Designing an antibody Fv against a Pseudomonas DUF2188 protein

The target was a DUF2188 domain-containing protein from Pseudomonas: MTTYHITPTPMGWQMATEGSDDAVLRTLTKEEMLAELPTYLDGKTASVKIFTRDDTLEEAREYPEYAHSNPVLS

The starting Fv, numbered sequentially along each chain, was: VH: QVQLVESGPGLVQPSQSLSITCTVSGFSLTNAMVHWVRQSPGKGLEWLGVIYLDDSPMYNAAFISRLSITKDNSKSQVFFKMNSLQPNDTAVYYCDRRDPYRPEDDYWGQGTLVTVSA VL: DVLMTQSPLSLPVSLGDQASISCRSSQTSSRRRVSYIYEWYLQKPGQSPKLLIYKGSNDHYGVPDRFSGSGSGTDFTLKISRVEAEDLGVYYCFQFTPNYLTFGGGTKLEIK

Predicted structure:
């Protein structure tokens, strides 16, 4: 499972793999970044941490989204 | 056509405040961020801050105590104010708009020279 | 704070020479959780700076193939394989983090 960080920057918003020096996505707005996640993370198991400008964790999301990925082992 | 034009006072007395207006055209301030950068012979290029689409600013920590950036989206204007100017604040001041998706769409104003009397 | 150290300060060349410009970032923060972007700007006389290299590569910008950026971590380099007259001016390295934009001190590429 890959963990990503979404952070604001002076250039907009970016997402990077935790521990990586390189952004994998950039957008102008937070809303645009969040809208890109289902497409970018399609077919992946990932955790996404969303931060404020004060470097505080604001929200965490799991992919595939919980409502759409019911447990299969039963 | 994207254009940015800085308008400032030219000459400022020591310890006074500087106000510069960046007037933009060819894009909406609700769709872009505007950065402020200055250039001086001794220090080269220095980033000062940015104003985001939602009117919130971010400042270089070295300037945060004396810098204020605001805007009026309906007038297509960004306002730069810096307090307590000293002679080493003499520089050409630029406003700059860059697309985070297409960084080659990097648009700078022509700059405005601000001289602080020695 | 991040300090960008750029060398050399002046680089005299003949047309057709190779040129190499180095930049070093002072970032050593243990709190780093975001990638950093390394860029190069060219400022020709009487003009505003122009972006030349994005993310240490010219593949995405239509920049002539003679320009190449390389490096990682805290050290990165701009190379010009064959200098042309239109390449003369001042080159600035540039980096941003979540909280800062930082430029190097500049390197003047000039005819000698």
């Amino acid at each position: 499972m890959t963990t990503y960080h979404i952070t604001p920057t002076p250039m907009g918003w970016q997402m990077a793999t935790e521990g990586s020096d390189d952004a994998v996505l950039r957008t102008l707005t937070k809303e645009e970044m969040l809208a890109e996640l289902p497409t970018y993370l399609d077919g992946k198991t990932a955790s996404v941490k969303i931060f404020t400008r004060d470097d505080t964790l604001e929200e965490a999301r799991e992919y595939p989204e919980y409502a759409h990925s019911n447990p299969v082992l039963s | 056509q994207v254009q940015l034009v800085e308008s400032g006072p030219g000459l400022v007395q020591p310890s006074q405040s500087l106000s510069i207006t960046c007037t933009v055209s060819g894009f909406s301030l609700t769709n872009a961020m505007v950065h402020w950068v200055r250039q001086s012979p001794g220090k080269g290029l220095e980033w000062l801050g940015v104003i985001y689409l939602d009117d919130s600013p971010m400042y270089n920590a070295a300037f945060i105590s004396r810098l204020s950036i605001t805007k009026d989206n309906s007038k297509s204007q960004v306002f730069f104010k810096m307090n307590s100017l000293q002679p080493n604040d003499t520089a050409v001041y630029y406003c700059d708009r860059r697309d985070p998706y297409r960084p080659e769409d990097d648009y700078w104003g022509q700059g405005t020279l601000v001289t602080v009397s020695a | 704070d991040v300090l960008m150290t750029q060398s050399p300060l002046s680089l005299p060349v003949s047309l057709g020479d190779q040129a190499s410009i180095s930049c070093r970032s002072s970032q050593t923060s243990s709190r780093r959780r975001v990638s950093y972007i390394y860029e190069w700007y060219l400022q020709k006389p009487g003009q505003s700076p122009k972006l030349l290299i994005y993310k240490g590569s010219n593949d995405h910008y239509g920049v002539p193939d003679r320009f190449s950026g390389s490096g990682s971590g805290t050290d990165f380099t701009l190379k010009i394989s064959r200098v042309e007259a239109e390449d003369l001016g001042v080159y600035y390295c540039f980096q941003f983090t979540p909280n800062y934009l930082t430029f190097g001190g500049g390197t003047k590429l000039e005819i000698k």

All structures and outcomes below were computed rather than measured, and experiments might disagree with them.

Round 1 tried VL Ile37Val + Tyr54Lys. The starting design, the first baseline, had no reliable pose, so the old contacts were unknown. With these mutations, the binder was expected to bind less tightly. The variant could not be placed either, leaving no structural explanation.

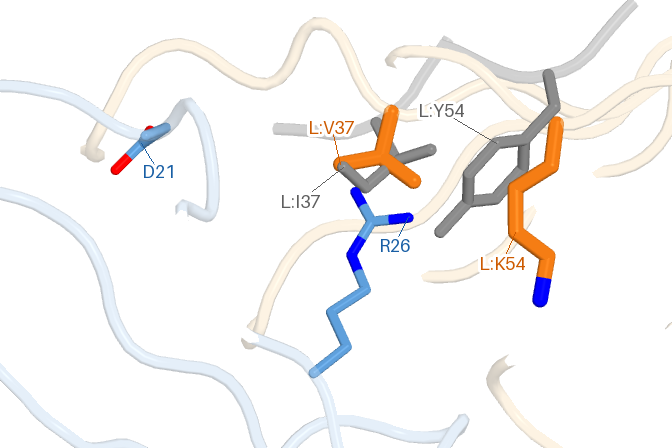
VL Ile37Val + Tyr54Lys, with old side chains in gray, new ones in orange, and target Asp21 and Arg26 in blue. Here and below, any dashes link polar atoms that lie close in one sampled model; the discussion ignores those that don't recur across predictions.

Round 2 made VL Ser35Asn + Phe96Leu in CDR-L1 and CDR-L3, again without known contacts. The prediction was a setback. Adding an amide and removing an aromatic ring left the pose unresolved.

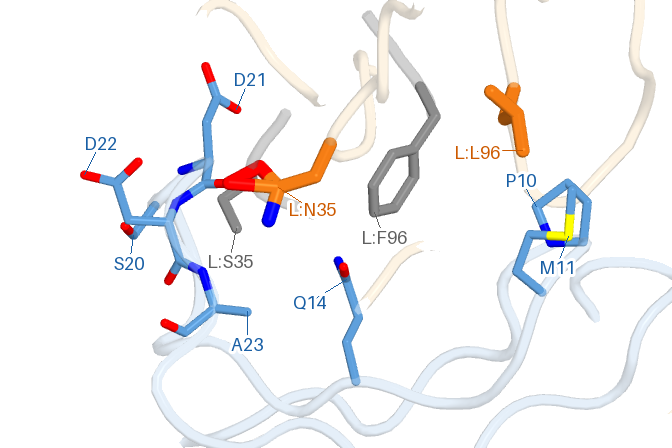
VL Ser35Asn + Phe96Leu, with target Pro10, Met11, Gln14 and Asp21.

Round 3 introduced VL Ser35Leu + Ile37Phe, both in CDR-L1. Predicted affinity worsened. The bulkier, more hydrophobic loop yielded no dependable contacts to interpret.

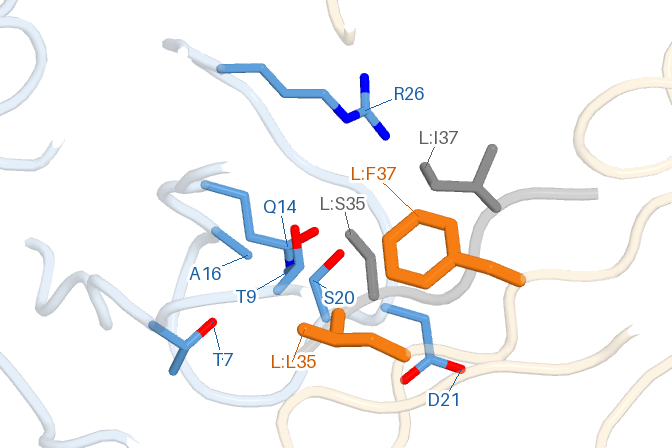
VL Ser35Leu + Ile37Phe, with target Gln14, Asp21 and Arg26.

Round 4 combined VH His35Met + Tyr52Phe + Arg98Ile with VL Ile37Leu, removing polar groups from all three VH loops. Computed affinity fell. The pose was still uncertain, and the starting design remained the baseline.

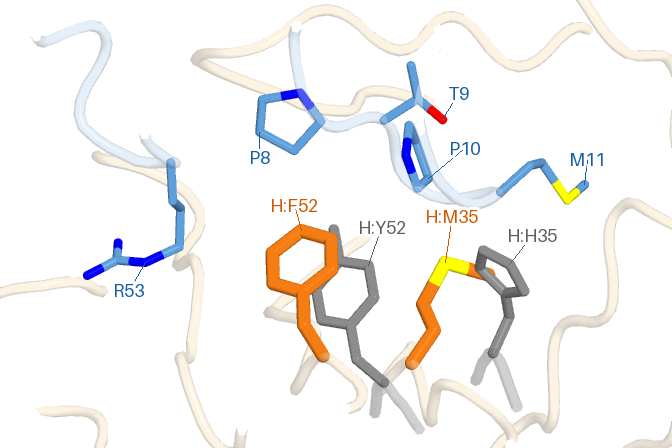
VH His35Met + Tyr52Phe, with target Pro10, Met11 and Arg53.

Round 5 tried VH Met33Tyr + Met58Phe with VL Arg31Lys, at positions with no established partners. The variant was predicted to outperform the baseline by a wide margin, and replaced it. A pose emerged in which VH Tyr33 lay against target Pro10, Met11 and Gly12 and hydrogen-bonded to target Arg53. The other new residues made no persistent contact. A ring with a polar tip plausibly suited this target loop, although the tyrosine was not tested alone.

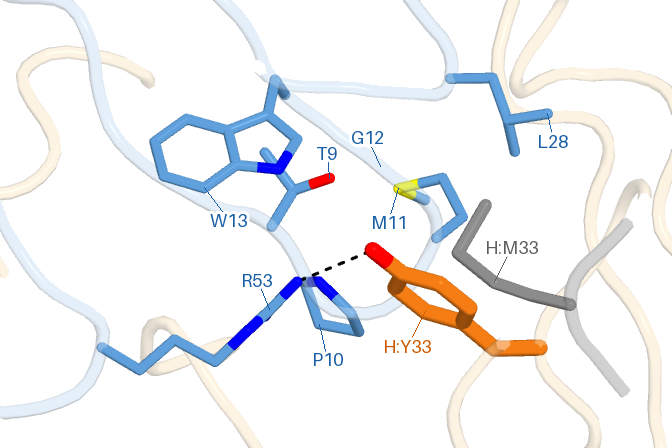
VH Met33Tyr, with target Pro10, Met11, Gly12 and Arg53.

Round 6 made VH Tyr33Asp + Tyr52Gly + Tyr101Phe with VL Arg32Thr. VH Tyr33 held the contacts just described, and VH Tyr52 rested on target Arg53. VH Tyr101 covered target Arg26, Thr27, Leu28 and Glu32, hydrogen-bonding to Glu32 and the Leu28 backbone, while VL Arg32 grazed target Thr7. Following these mutations, modelled binding was far weaker. The pose was lost, perhaps because two contacting rings had been removed.

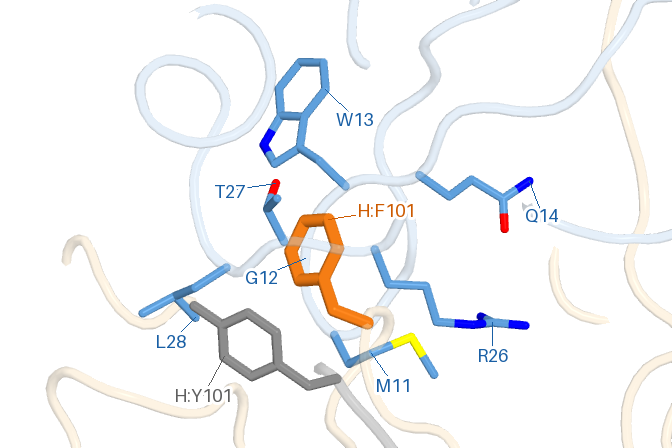
VH Tyr101Phe, overlaid in a shared pose, with target Arg26, Thr27 and Leu28.

Round 7 combined VH Ala32Gly + His35Tyr + Tyr101Ile with VL Ser57Gly. In VH, Ala32 brushed target Leu28, His35 met target Pro10 and hydrogen-bonded to its backbone, and Tyr101 covered the patch around target Thr27. VL Ser57 had no lasting contact. The binder was expected to bind far less tightly. It had no clear pose, and disrupted hydrogen bonds were one possible cause.

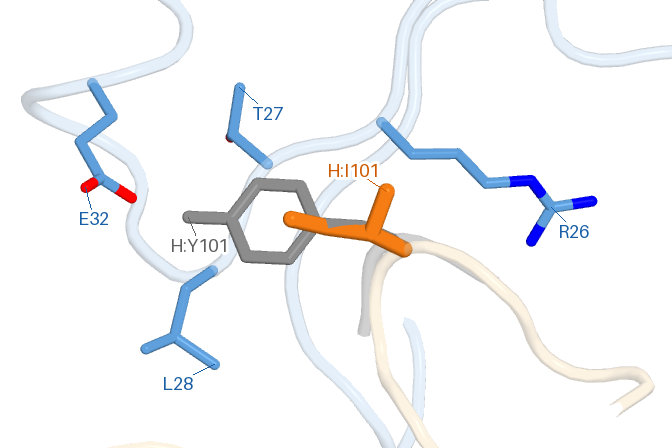
VH Tyr101Ile, with target Arg26, Thr27, Leu28 and Glu32.

Round 8 paired VH Leu53Arg with VL Pro98Thr. The leucine had touched target Leu28, and the proline target Pro8 and Arg53. The prediction was a large setback. The variant could not be placed reliably, possibly reflecting a charge beside a hydrophobic residue or a loosened CDR-L3.

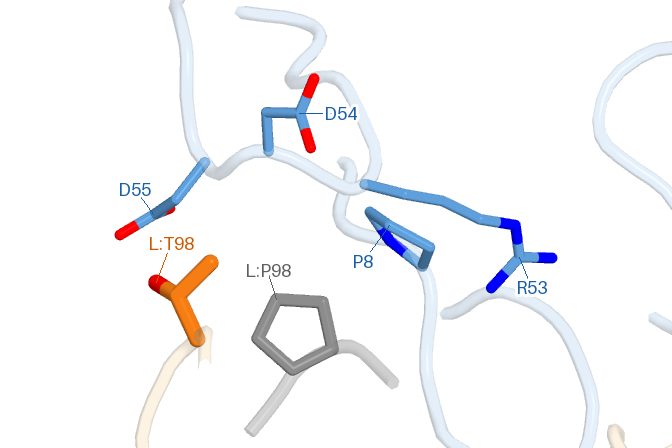
VL Pro98Thr, overlaid in a shared pose, with target Pro8 and Arg53.

Round 9 introduced VH Asn31Tyr + Pro103Leu, where the asparagine had skimmed target Leu28 and the proline had rested on target Arg26. Predicted affinity worsened. Both replacements kept those contacts, and VH Tyr33 gained target Leu28. However, VH Pro100 lost target Met11 and VH Tyr101 lost target Arg26, suggesting that CDR-H3 had settled less favorably.

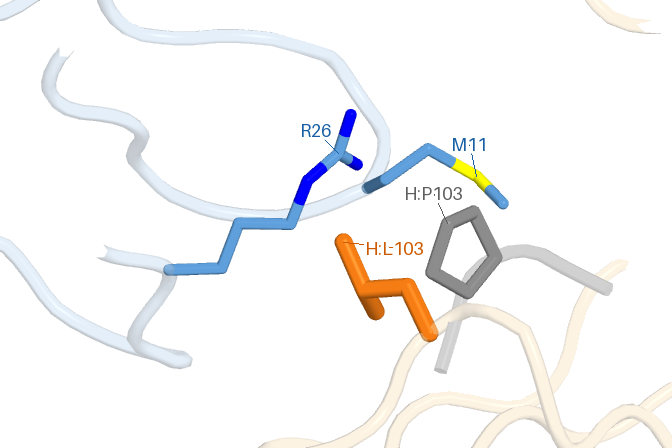
VH Pro103Leu, with target Met11 and Arg26.

Round 10 tried VL Ile37Tyr + Phe96Glu. The isoleucine had no regular partner, and the phenylalanine lay against target Pro10. Computed affinity rose, and both mutations entered the baseline. In a shifted pose, VL Tyr37 reached target Met11 and Arg26. VL Glu96 fitted against target Thr9 through Met11, hydrogen-bonded to Thr9 and the Met11 backbone, and formed a salt bridge with target Arg26. VH Tyr33 traded target Pro10 and Gly12 for Leu28, VH His35 exchanged its hydrogen bond for packing against target Met11, and VH Trp47 met target Pro10. The pair probably helped by combining a longer aromatic reach with polar bonds that phenylalanine could not make.

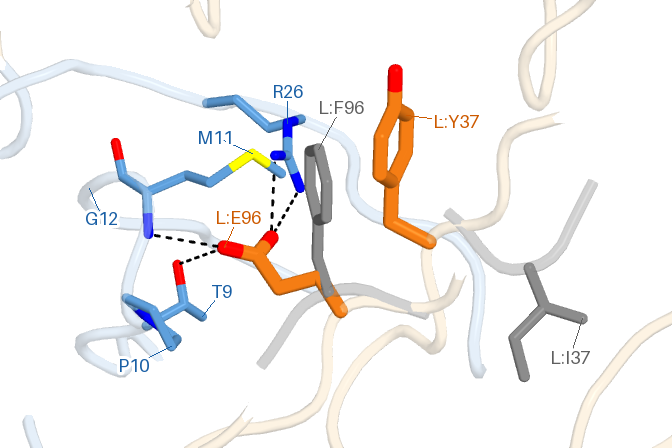
VL Ile37Tyr + Phe96Glu, overlaid in a shared pose, with target Thr9, Pro10, Met11 and Arg26.

Round 11 paired VH Leu53Phe with VL Phe94Trp, enlarging residues that touched target Leu28 and Met11, respectively. The baseline was predicted to remain much the better binder. Both contacts survived and VH Phe53 added target Thr29, but VL Ser35 and Lys55 lost hydrogen bonds to the target backbone at Ala23 and Asp21. The extra bulk may have nudged VL out of position.

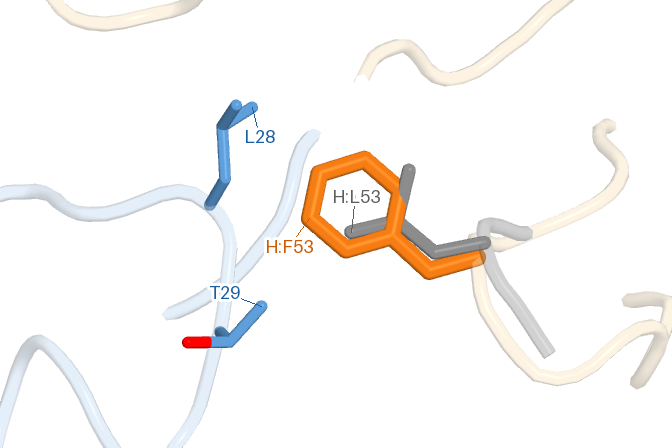
VH Leu53Phe, with target Leu28 and Thr29.

Round 12 made VH Ser56Gly with VL Arg32Phe + Tyr38Leu. Only the arginine had a steady partner, target Asp55. Following these mutations, modelled binding was much weaker. No dependable pose remained, a loss that the old contacts did little to explain.

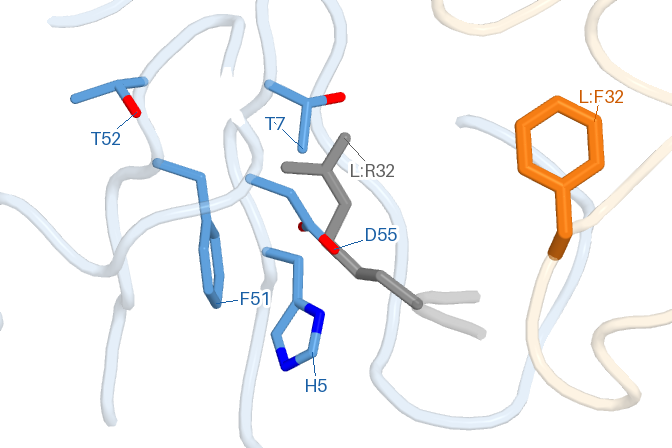
VL Arg32Phe, overlaid in a shared pose, with target His5, Phe51 and Asp55.

Round 13 combined VH Tyr33Phe with VL Phe94Trp. Both old residues touched target Met11, and the tyrosine also met target Leu28 and hydrogen-bonded to its backbone. The binder was expected to bind far less tightly. VH Phe33 packed against target Met11, Gly12 and Leu28 without that bond, VL Trp94 disengaged, and VL Ser35 lost contacts along target Asp21 to Ala23, although VH Tyr101 regained its bond to target Glu32. The missing hydroxyl may have mattered, but the tryptophan, shared with round 11, was also suspect.

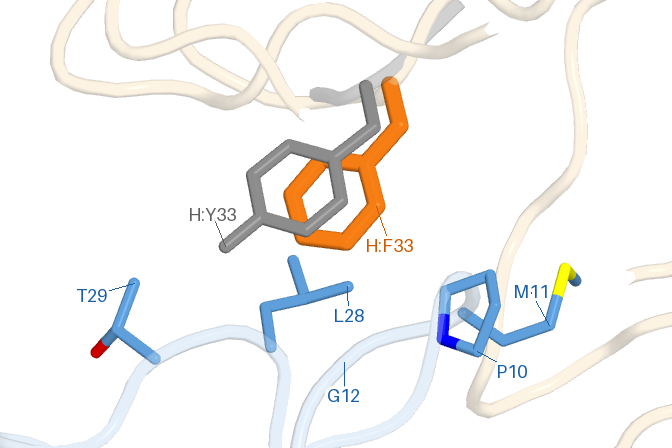
VH Tyr33Phe, with target Met11, Gly12 and Leu28.

Round 14 tried VH His35Ser + Tyr52Asp with VL Pro98Gly. The histidine touched target Met11, the tyrosine hydrogen-bonded to target Arg53 and the Pro10 backbone, and the proline grazed target Pro8 through Pro10 and Arg53. The prediction was a severe setback. The pose became uncertain, perhaps because the smaller residues no longer reached the target loop.

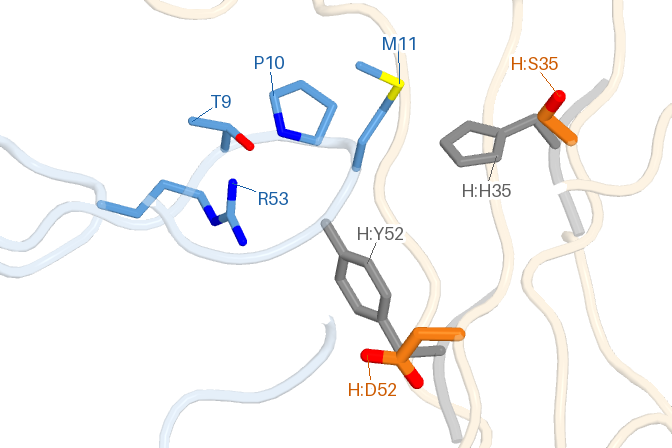
VH His35Ser + Tyr52Asp, overlaid in a shared pose, with target Pro10, Met11 and Arg53.

Round 15 introduced VL Ser35Asn + Pro98Leu. The serine lay along target Asp21 to Ala23, hydrogen-bonding to that backbone and to target Gln14, while the proline made only glancing contacts. Predicted affinity was roughly maintained, and the baseline was kept. VL Asn35 met target Gln14 and Ala16, and VL Leu98 met target Thr7, so new packing may have offset the lost bonds.

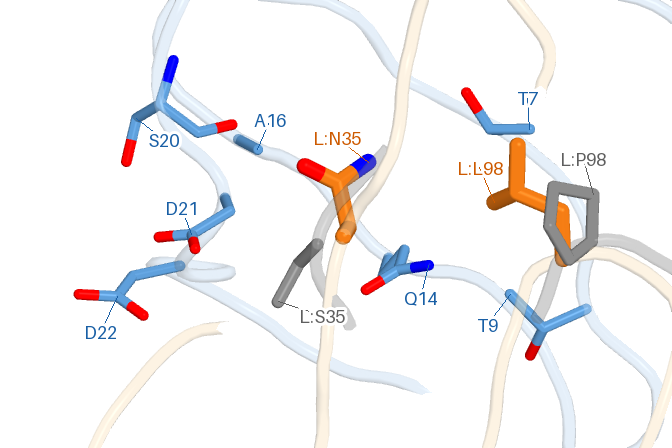
VL Ser35Asn + Pro98Leu, with target Thr7, Gln14, Ala16 and Asp21.

Round 16 made VH Tyr33Ile + His35Lys with VL Phe94Trp + Thr97Ile. The first three positions all touched target Met11, and the threonine brushed target Thr9 and Pro10. Computed affinity fell sharply. No clear pose survived, plausibly because the surface around the methionine had been reshaped and given a charge.

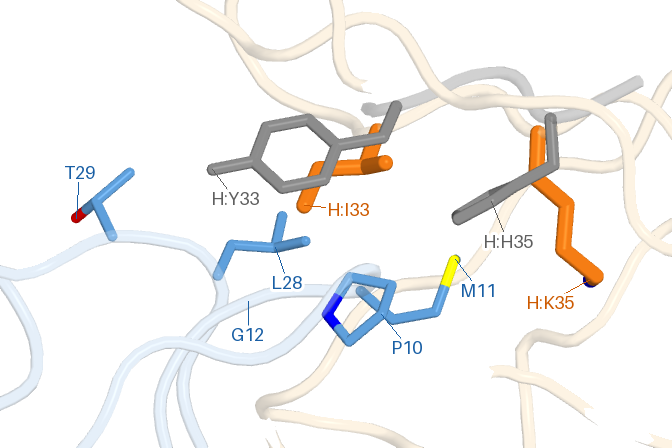
VH Tyr33Ile + His35Lys, with target Pro10, Met11 and Leu28.

Round 17 combined VH Tyr101Phe + Pro103Gln with VL Arg32Phe + Pro98Leu. VH Tyr101 rested on target Thr27, VH Pro103 no longer had a stable partner, VL Arg32 touched target Asp55, and VL Pro98 made light contacts. The variant was predicted to outperform the baseline, and replaced it. VH Phe101 spread across target Met11, Arg26 and Thr27, while the other new residues made slight contact at most. VH Asp99 and Arg102 took over target Leu28 from VH Pro100, and Arg102 formed a salt bridge with target Glu32. A better-seated CDR-H3 probably outweighed the packing lost at VL Ser35. Both phenylalanine mutations had appeared in large predicted losses, in rounds 6 and 12, showing why a group's result could not be assigned to each member.

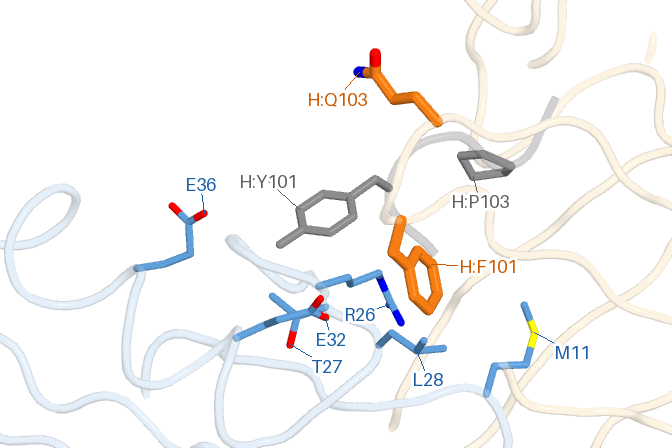
VH Tyr101Phe + Pro103Gln, with target Met11, Arg26, Thr27 and Glu32.

The best design overall carried the mutations of rounds 5, 10 and 17: VH: QVQLVESGPGLVQPSQSLSITCTVSGFSLTNAYVHWVRQSPGKGLEWLGVIYLDDSPFYNAAFISRLSITKDNSKSQVFFKMNSLQPNDTAVYYCDRRDPFRQEDDYWGQGTLVTVSA VL: DVLMTQSPLSLPVSLGDQASISCRSSQTSSKFRVSYYYEWYLQKPGQSPKLLIYKGSNDHYGVPDRFSGSGSGTDFTLKISRVEAEDLGVYYCFQETLNYLTFGGGTKLEIK

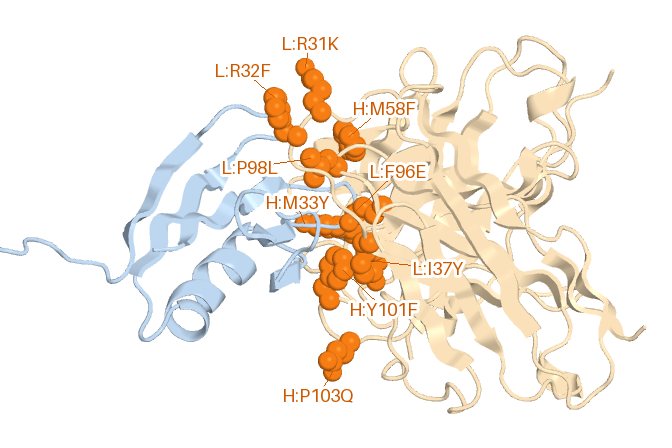
The final complex, with the target in pale blue, the binder in pale orange, and side chains that differ from the start as orange spheres.

This design was predicted to bind far better than the starting Fv, with moderate confidence in its interface. The predictions favored a largely aromatic cradle around target Pro10 and Met11, built from VH Tyr33, His35, Trp47, Phe58 and Phe101 and VL Tyr37, Phe94 and Leu101. Within it, they favored side chains able to hydrogen-bond to the target backbone: tyrosines at VH 33 and 52 and glutamate at VL 96. Around it, the basic residues VH Arg102, VL Arg33 and VL Lys55 paired with target Glu32, Asp55 and Asp22, respectively, although those positions were never varied.

Because mutations always came in groups, the warnings were tentative. The predictions favored keeping VH Tyr33, His35 and Tyr52, avoiding charge or extra bulk at VH 53, and avoiding tryptophan at VL 94.